An arginine on a strand of this bacterial adenosylhomocysteine nucleosidase puts a positive charge beside a patch of proline and leucine side chains. That site is the target for a 63-residue helical minibinder.

Target sequence: MRKLIITPMKEELEFLLQSCTKAEFYAKSAMVGRLPVVRIPDLDVTLARGGLGKVQFAVQTQHLLDTCSDWDLIVCTGAAGALADEVSVGDVVVATTTVEHDYNNKFNKRALPKFDGAQAAIADLKSVSYSTDTFNVHFGPIASGDEDVVETERKRMLHESTGALAVAWEGAGGAKACAFSRIPFVEIRGVTDTADHNAASDFEDNLGVAMNNLAALIISWINQA

Starting binder: MIMTAKRARKIRNAYLSILFDIVDLLIETSSEENRKKYEAMYEIAVEQFDYYDELEEKLRKEE

Structure prediction before any mutation:
Amino acid sequence: MRKLIITPMKEELEFLLQSCTKAEFYAKSAMVGRLPVVRIPDLDVTLARGGLGKVQFAVQTQHLLDTCSDWDLIVCTGAAGALADEVSVGDVVVATTTVEHDYNNKFNKRALPKFDGAQAAIADLKSVSYSTDTFNVHFGPIASGDEDVVETERKRMLHESTGALAVAWEGAGGAKACAFSRIPFVEIRGVTDTADHNAASDFEDNLGVAMNNLAALIISWINQA
Amino acid sequence: MIMTAKRARKIRNAYLSILFDIVDLLIETSSEENRKKYEAMYEIAVEQFDYYDELEEKLRKEE
């Protein structure tokens, strides 16, 4: 199953690539259209950077989908802030659904847009025999919106309105590109912070650990699938 | 100075990082003069990215 794994930030991609190299998987560079990618042939994985924010991430994801049509699954990955109390820094959240929290249609009352993760991928990830000695894997909604969540009251409001375990920016952008292109999608995030006033420093301090834990889960998933 | 697979890999990865930055610059610029400069940088960086990737593979298979 050929997976395209897209991170918003180059630093996120670089940590994933480093984890693959450290596990002795070799990387091969390529261009897909106008975008550089890194292929990991032994995992049947391609790593790409989708850019910050829903709009750029959607545009660059769609470009990758249109230029190369043989992807089996698109994985939006990267950092997230915890919204739920049971989610800790270093944990991984697999989105059962991505909920676009900043799509506020006030002229017509509507539920927030929701994009279910690919059921086969979620089922596989639930069956992965990965040790939880160092971090936990959670399954539940992830909130998506172009907003730094750095205040406890905003964190509470988002958790209540979306039911989400974690919050990040780009998931709905990737989900929309995949829905438009009819390609299976899943969002998987590594938790770097608790979405409070410490979020910026916690993000910087914990990005490496969160991305390494996320990479460990992905590699176990591929090897057991 | 002897080129190694590890050194080639580091250089390839540096060009990857530069390519991501140039993509963002191309999206963000409204200056046609700067766009032409960024497009020229892009073409050079792609060439170097591909070159050092091929060199890394060659050297790794020899080591």

Every structure and every shift in binding here comes from computation, with no measurement to confirm it. Each round modifies the current lead, initially the starting binder. Residues belong to the binder unless marked as the target's.

Round 1 combines p.Asp24Leu and p.Glu54Val. Asp24, on helix 1, salt-bridges target Arg49 and hydrogen-bonds to target Gln56; Glu54, on helix 2, has no steady contact. The variant is predicted to show far weaker binding than the current lead. No reliable pose emerges, but leucine cannot make either polar bond, a plausible cause.

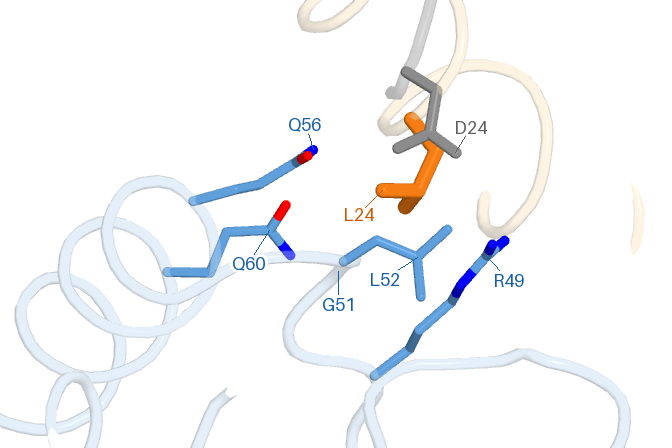
The p.Asp24Leu site near target Arg49 and Gln56, with the old side chain gray, the new orange and target residues blue. Only one of the repeated predictions is pictured each time, with dashes for its possible hydrogen bonds; a bond that most other predictions lack is treated as absent in the text.

Round 2 pairs p.Phe20Ile with p.Arg60Lys. Phe20, on helix 1, nestles against target Lys10, Leu13, Pro36 and Arg49; Arg60, on helix 2, lies against target Tyr26. This variant is expected to bind less avidly than the current lead. Ile20 misses target Leu13 and Pro36, and Lys60 only grazes the tyrosine, so reduced packing at either position could be responsible.

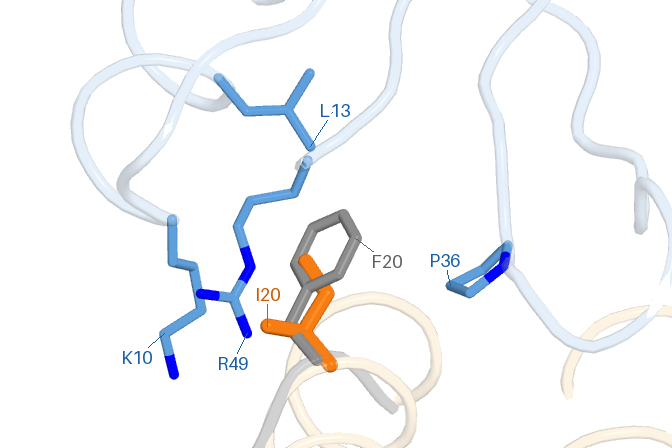
The p.Phe20Ile site among target Lys10, Leu13, Pro36 and Arg49.

Round 3 tries p.Tyr42Asp and p.Arg60Tyr. Tyr42, on helix 2, hydrogen-bonds to the backbone of target Arg34, while Arg60 meets target Tyr26. Put simply, the binder is predicted to stick about as before, and the lead stays. Asp42 loses contact, but Tyr60, Glu56 and Glu57 all engage target Tyr26, perhaps compensating.

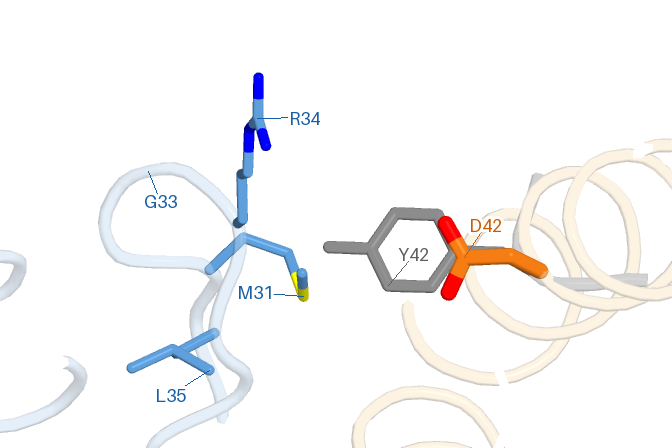
The p.Tyr42Asp site beside target Met31 and Arg34.

Round 4 couples p.Phe20Ile with p.Arg60Asp, again replacing the ring by target Leu13 and the arginine by target Tyr26. Predicted binding is weaker than the current lead's. Ile20 again misses target Leu13 and Pro36, and Asp60 has no lasting contact. Isoleucine seems too small here, though its effect is not isolated.

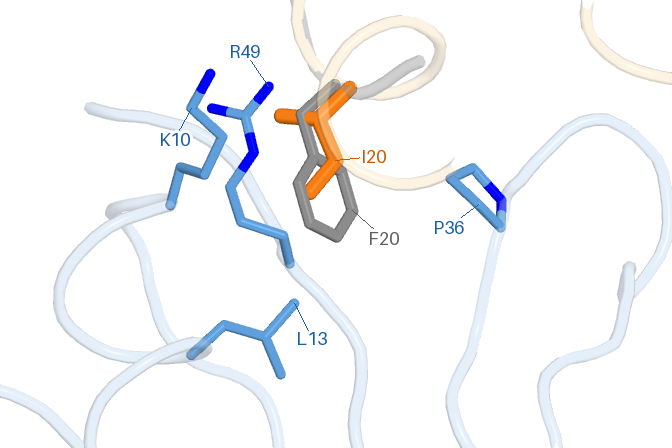
Target Lys10, Leu13, Pro36 and Arg49 around p.Phe20Ile.

Round 5 brings p.Asn13His and p.Asp53Leu. Asn13, on helix 1, brushes target Leu17. Asp53, on helix 2, salt-bridges target Lys28 and hydrogen-bonds to both backbone and side chain of target Ser29. The variant is expected to bind far less avidly than the current lead. It cannot be placed with confidence; the suspect is leucine's inability to sustain that polar network.

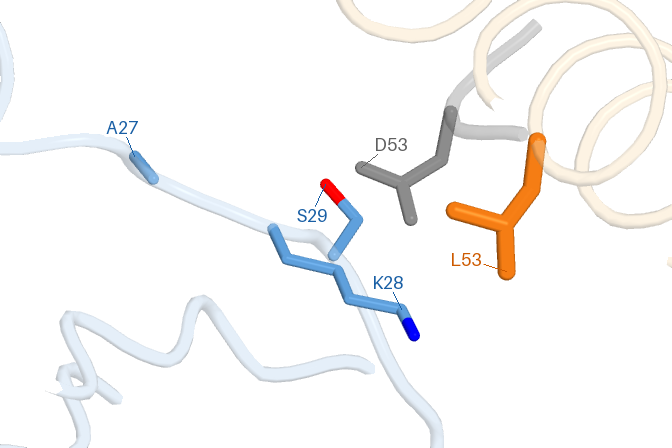
The p.Asp53Leu site beside target Lys28 and Ser29.

Round 6 introduces p.Val23Ile and p.Phe49Tyr. Val23, on helix 1, touches target Leu35; Phe49, on helix 2, rests on target Ser29, Met31 and Pro36. In short, the pair is predicted to make the binder stick far more tightly, and this becomes the current lead. Ile23 also reaches target Pro36, while Tyr49 hydrogen-bonds to the backbone of target Val37. Fuller packing, the new bond or both may contribute.

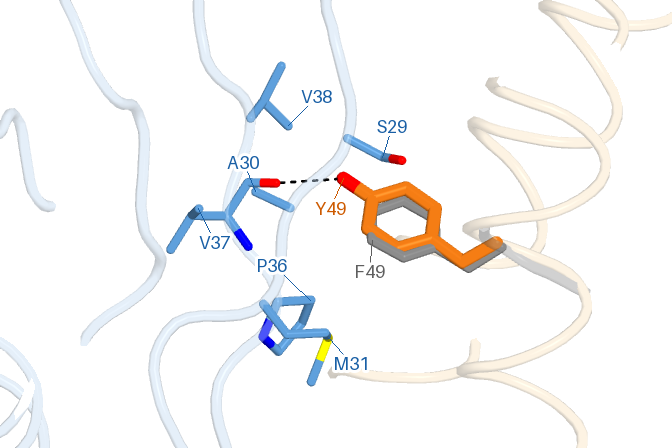
The p.Phe49Tyr site with target Ser29, Pro36 and Val37.

Round 7 makes p.Asp50Phe on helix 2, where the aspartate only skims target Ser29. The variant is predicted to show stronger binding than the current lead, and it is carried forward. Phe50 covers target Ser29, Ala30 and Met31, probably burying strand surface that suits a ring better than a charge. Tyr42 also gains contact with target Met31, and Arg9 with target Thr21.

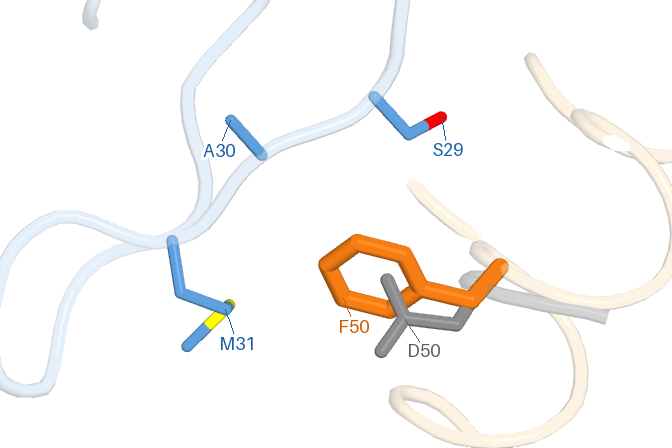
The p.Asp50Phe site with target Ser29, Ala30 and Met31.

Round 8 tests p.Leu16Val and p.Asp53Lys. Leu16, on helix 1, leans on target Pro36; Asp53 holds target Lys28 and Ser29. This variant is expected to bind far less avidly than the current lead. Val16 keeps its contact, but Lys53 merely brushes target Ser29 and Ala30. Lost polar bonds, possibly with repulsion from target Lys28, are the likeliest explanation.

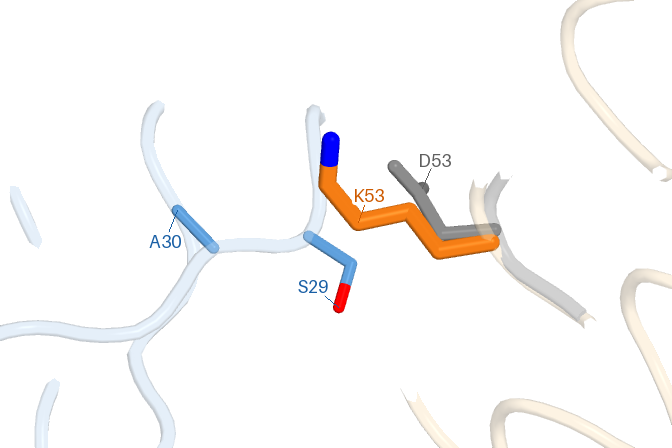
The p.Asp53Lys site near target Ser29 and Ala30, with the old binder overlaid on the new pose.

Round 9 shortens two side chains through p.Asp24Ser and p.Glu57Asp. Asp24 engages target Arg49 and Gln56, and Glu57, on helix 2, salt-bridges target Lys28. Put simply, the binder is expected to stick far less tightly. Ser24 hydrogen-bonds to both partners but lacks the charge, and Asp57 has no steady contact. Either missing salt bridge could matter.

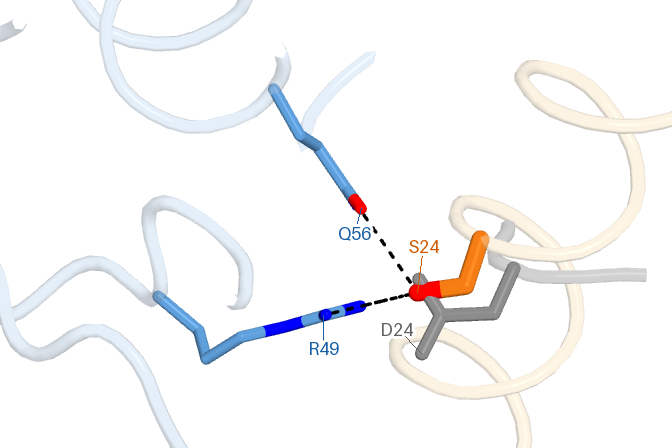
The p.Asp24Ser site with target Arg49 and Gln56.

Round 10 applies p.Asn13Val where the asparagine scarcely reaches target Leu17. Computed binding is on par with the current lead, which stays. Val13 only grazes target Glu14 and Leu17, suggesting a peripheral position.

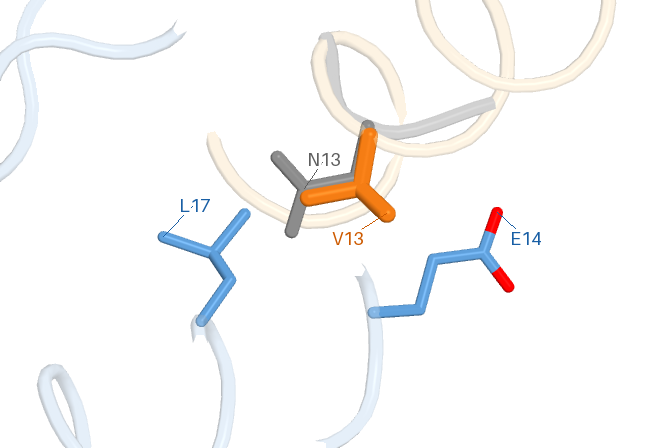
The p.Asn13Val site near target Glu14 and Leu17.

Round 11 joins p.Asp24His to p.Phe50Gln, replacing the acid at target Arg49 and the ring over target Ser29, Ala30 and Met31. The variant is expected to bind far less avidly than the current lead. His24 hardly meets target Arg49, and Gln50 just skims target Met31, so both charge pairing and packing probably suffer.

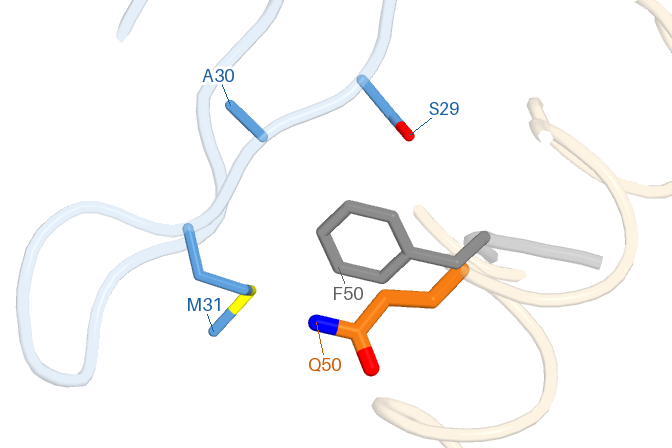
The p.Phe50Gln site with target Ser29, Ala30 and Met31.

Round 12 combines p.Ala14Lys and p.Glu57Asp. Ala14, on helix 1, has no regular target partner; Glu57 pairs with target Lys28. In plain terms, the binder is predicted to stick more tightly, and both changes enter the current lead. Lys14 makes no steady contact and Asp57 scarcely reaches target Lys28, so the contacts do not explain the gain. It does point to Ser24 as the trouble in round 9.

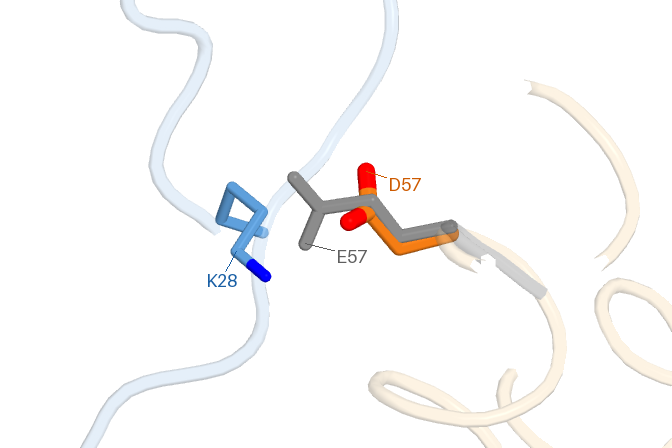
The p.Glu57Asp site beside target Lys28.

Round 13 makes p.Asp24Val alone, replacing the partner of target Arg49 and Gln56. The variant is predicted to show weaker binding than the current lead. Val24 only brushes the arginine, and Ile27 loses contact with target Gln56. With no second change involved, this is the cleanest evidence that the aspartate's polar bonds matter.

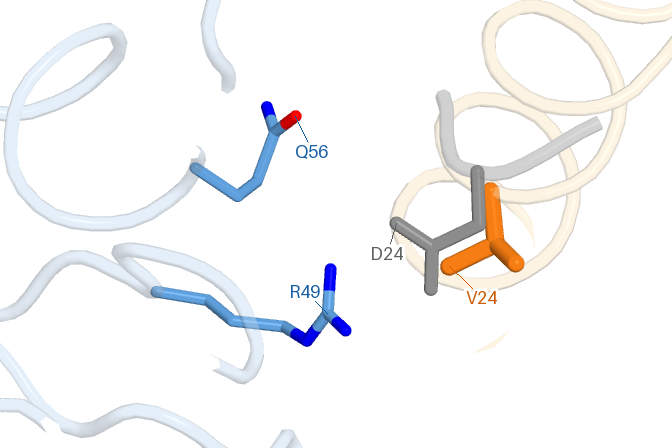
The p.Asp24Val site with target Arg49 and Gln56.

Round 14 tries p.Ile23Phe and p.Asp24His. Ile23 sits on target Pro36, next to Asp24's bonds with target Arg49 and Gln56. This variant is expected to bind far less avidly than the current lead. There is no dependable pose to inspect, but losing the acid probably hurts, and the bulky ring might add crowding.

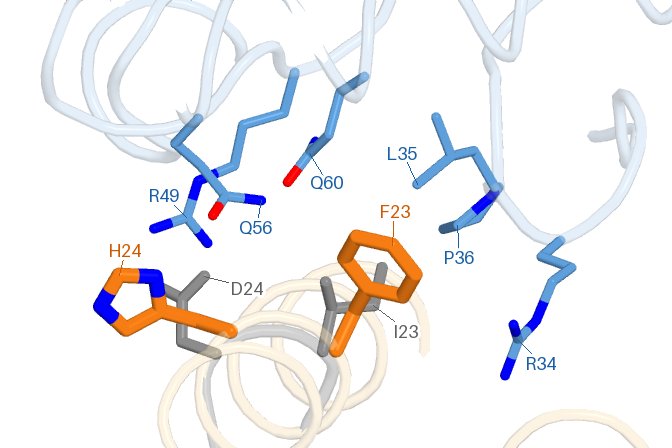
The p.Ile23Phe and p.Asp24His sites near target Leu35, Pro36, Arg49 and Gln56.

Round 15 pairs p.Arg9Met with p.Tyr49Phe. Arg9, on helix 1, touches target Thr21 and Tyr26; Tyr49 touches target Ser29 and bonds to the backbone of target Val37. Put simply, the binder is predicted to stick much as before, so the lead stays. Met9 retains target Thr21, while Phe49 trades its bond for packing against target Pro36 and a backbone hydrogen bond to target Ser29. The hydroxyl may be dispensable, hinting that Ile23 mattered in round 6, although neither is tested alone.

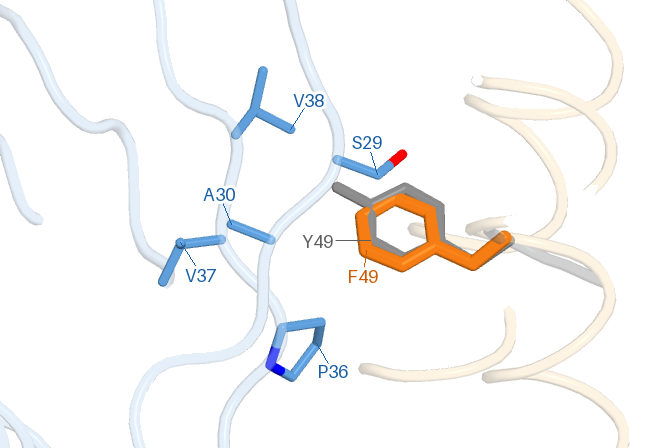
The p.Tyr49Phe site with target Ser29, Pro36 and Val37.

The best design overall is the round 12 lead, carrying p.Ala14Lys, p.Val23Ile, p.Phe49Tyr, p.Asp50Phe and p.Glu57Asp. It has a confidently modelled interface and is predicted to bind far better than the start.

Final binder: MIMTAKRARKIRNKYLSILFDIIDLLIETSSEENRKKYEAMYEIAVEQYFYYDELEDKLRKEE

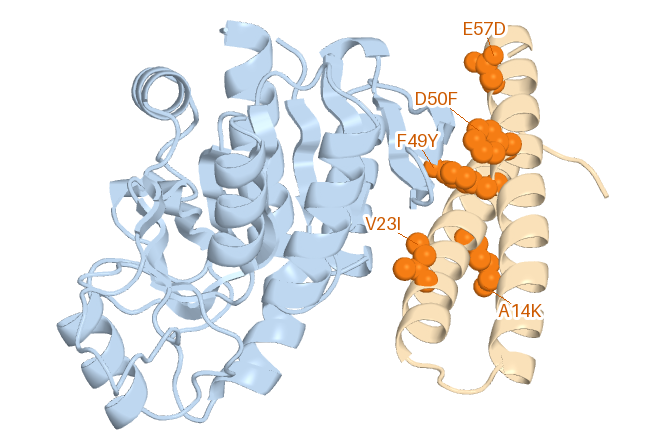
The whole final complex, with the target pale blue, the binder pale orange and side chains that differ from the start as orange spheres.

For this target, the predictions favor two acidic anchors: Asp24 for target Arg49 and Gln56, and Asp53 for target Lys28 and Ser29, the latter supported only by paired changes. They also favor broad nonpolar packing, with Phe20 reaching target Leu13 and Pro36, Leu16, Leu19 and Ile23 gathered at that proline, and Phe50 across target Ser29 to Met31. Either tyrosine or phenylalanine appears workable at binder position 49, and a large side chain at 60 keeps contact with target Tyr26. Lys14 and Asp57 are favored together, for no evident structural reason. The things to avoid, on these predictions, are giving up either anchor's negative charge and replacing the rings at binder positions 20 and 50 with smaller or polar side chains.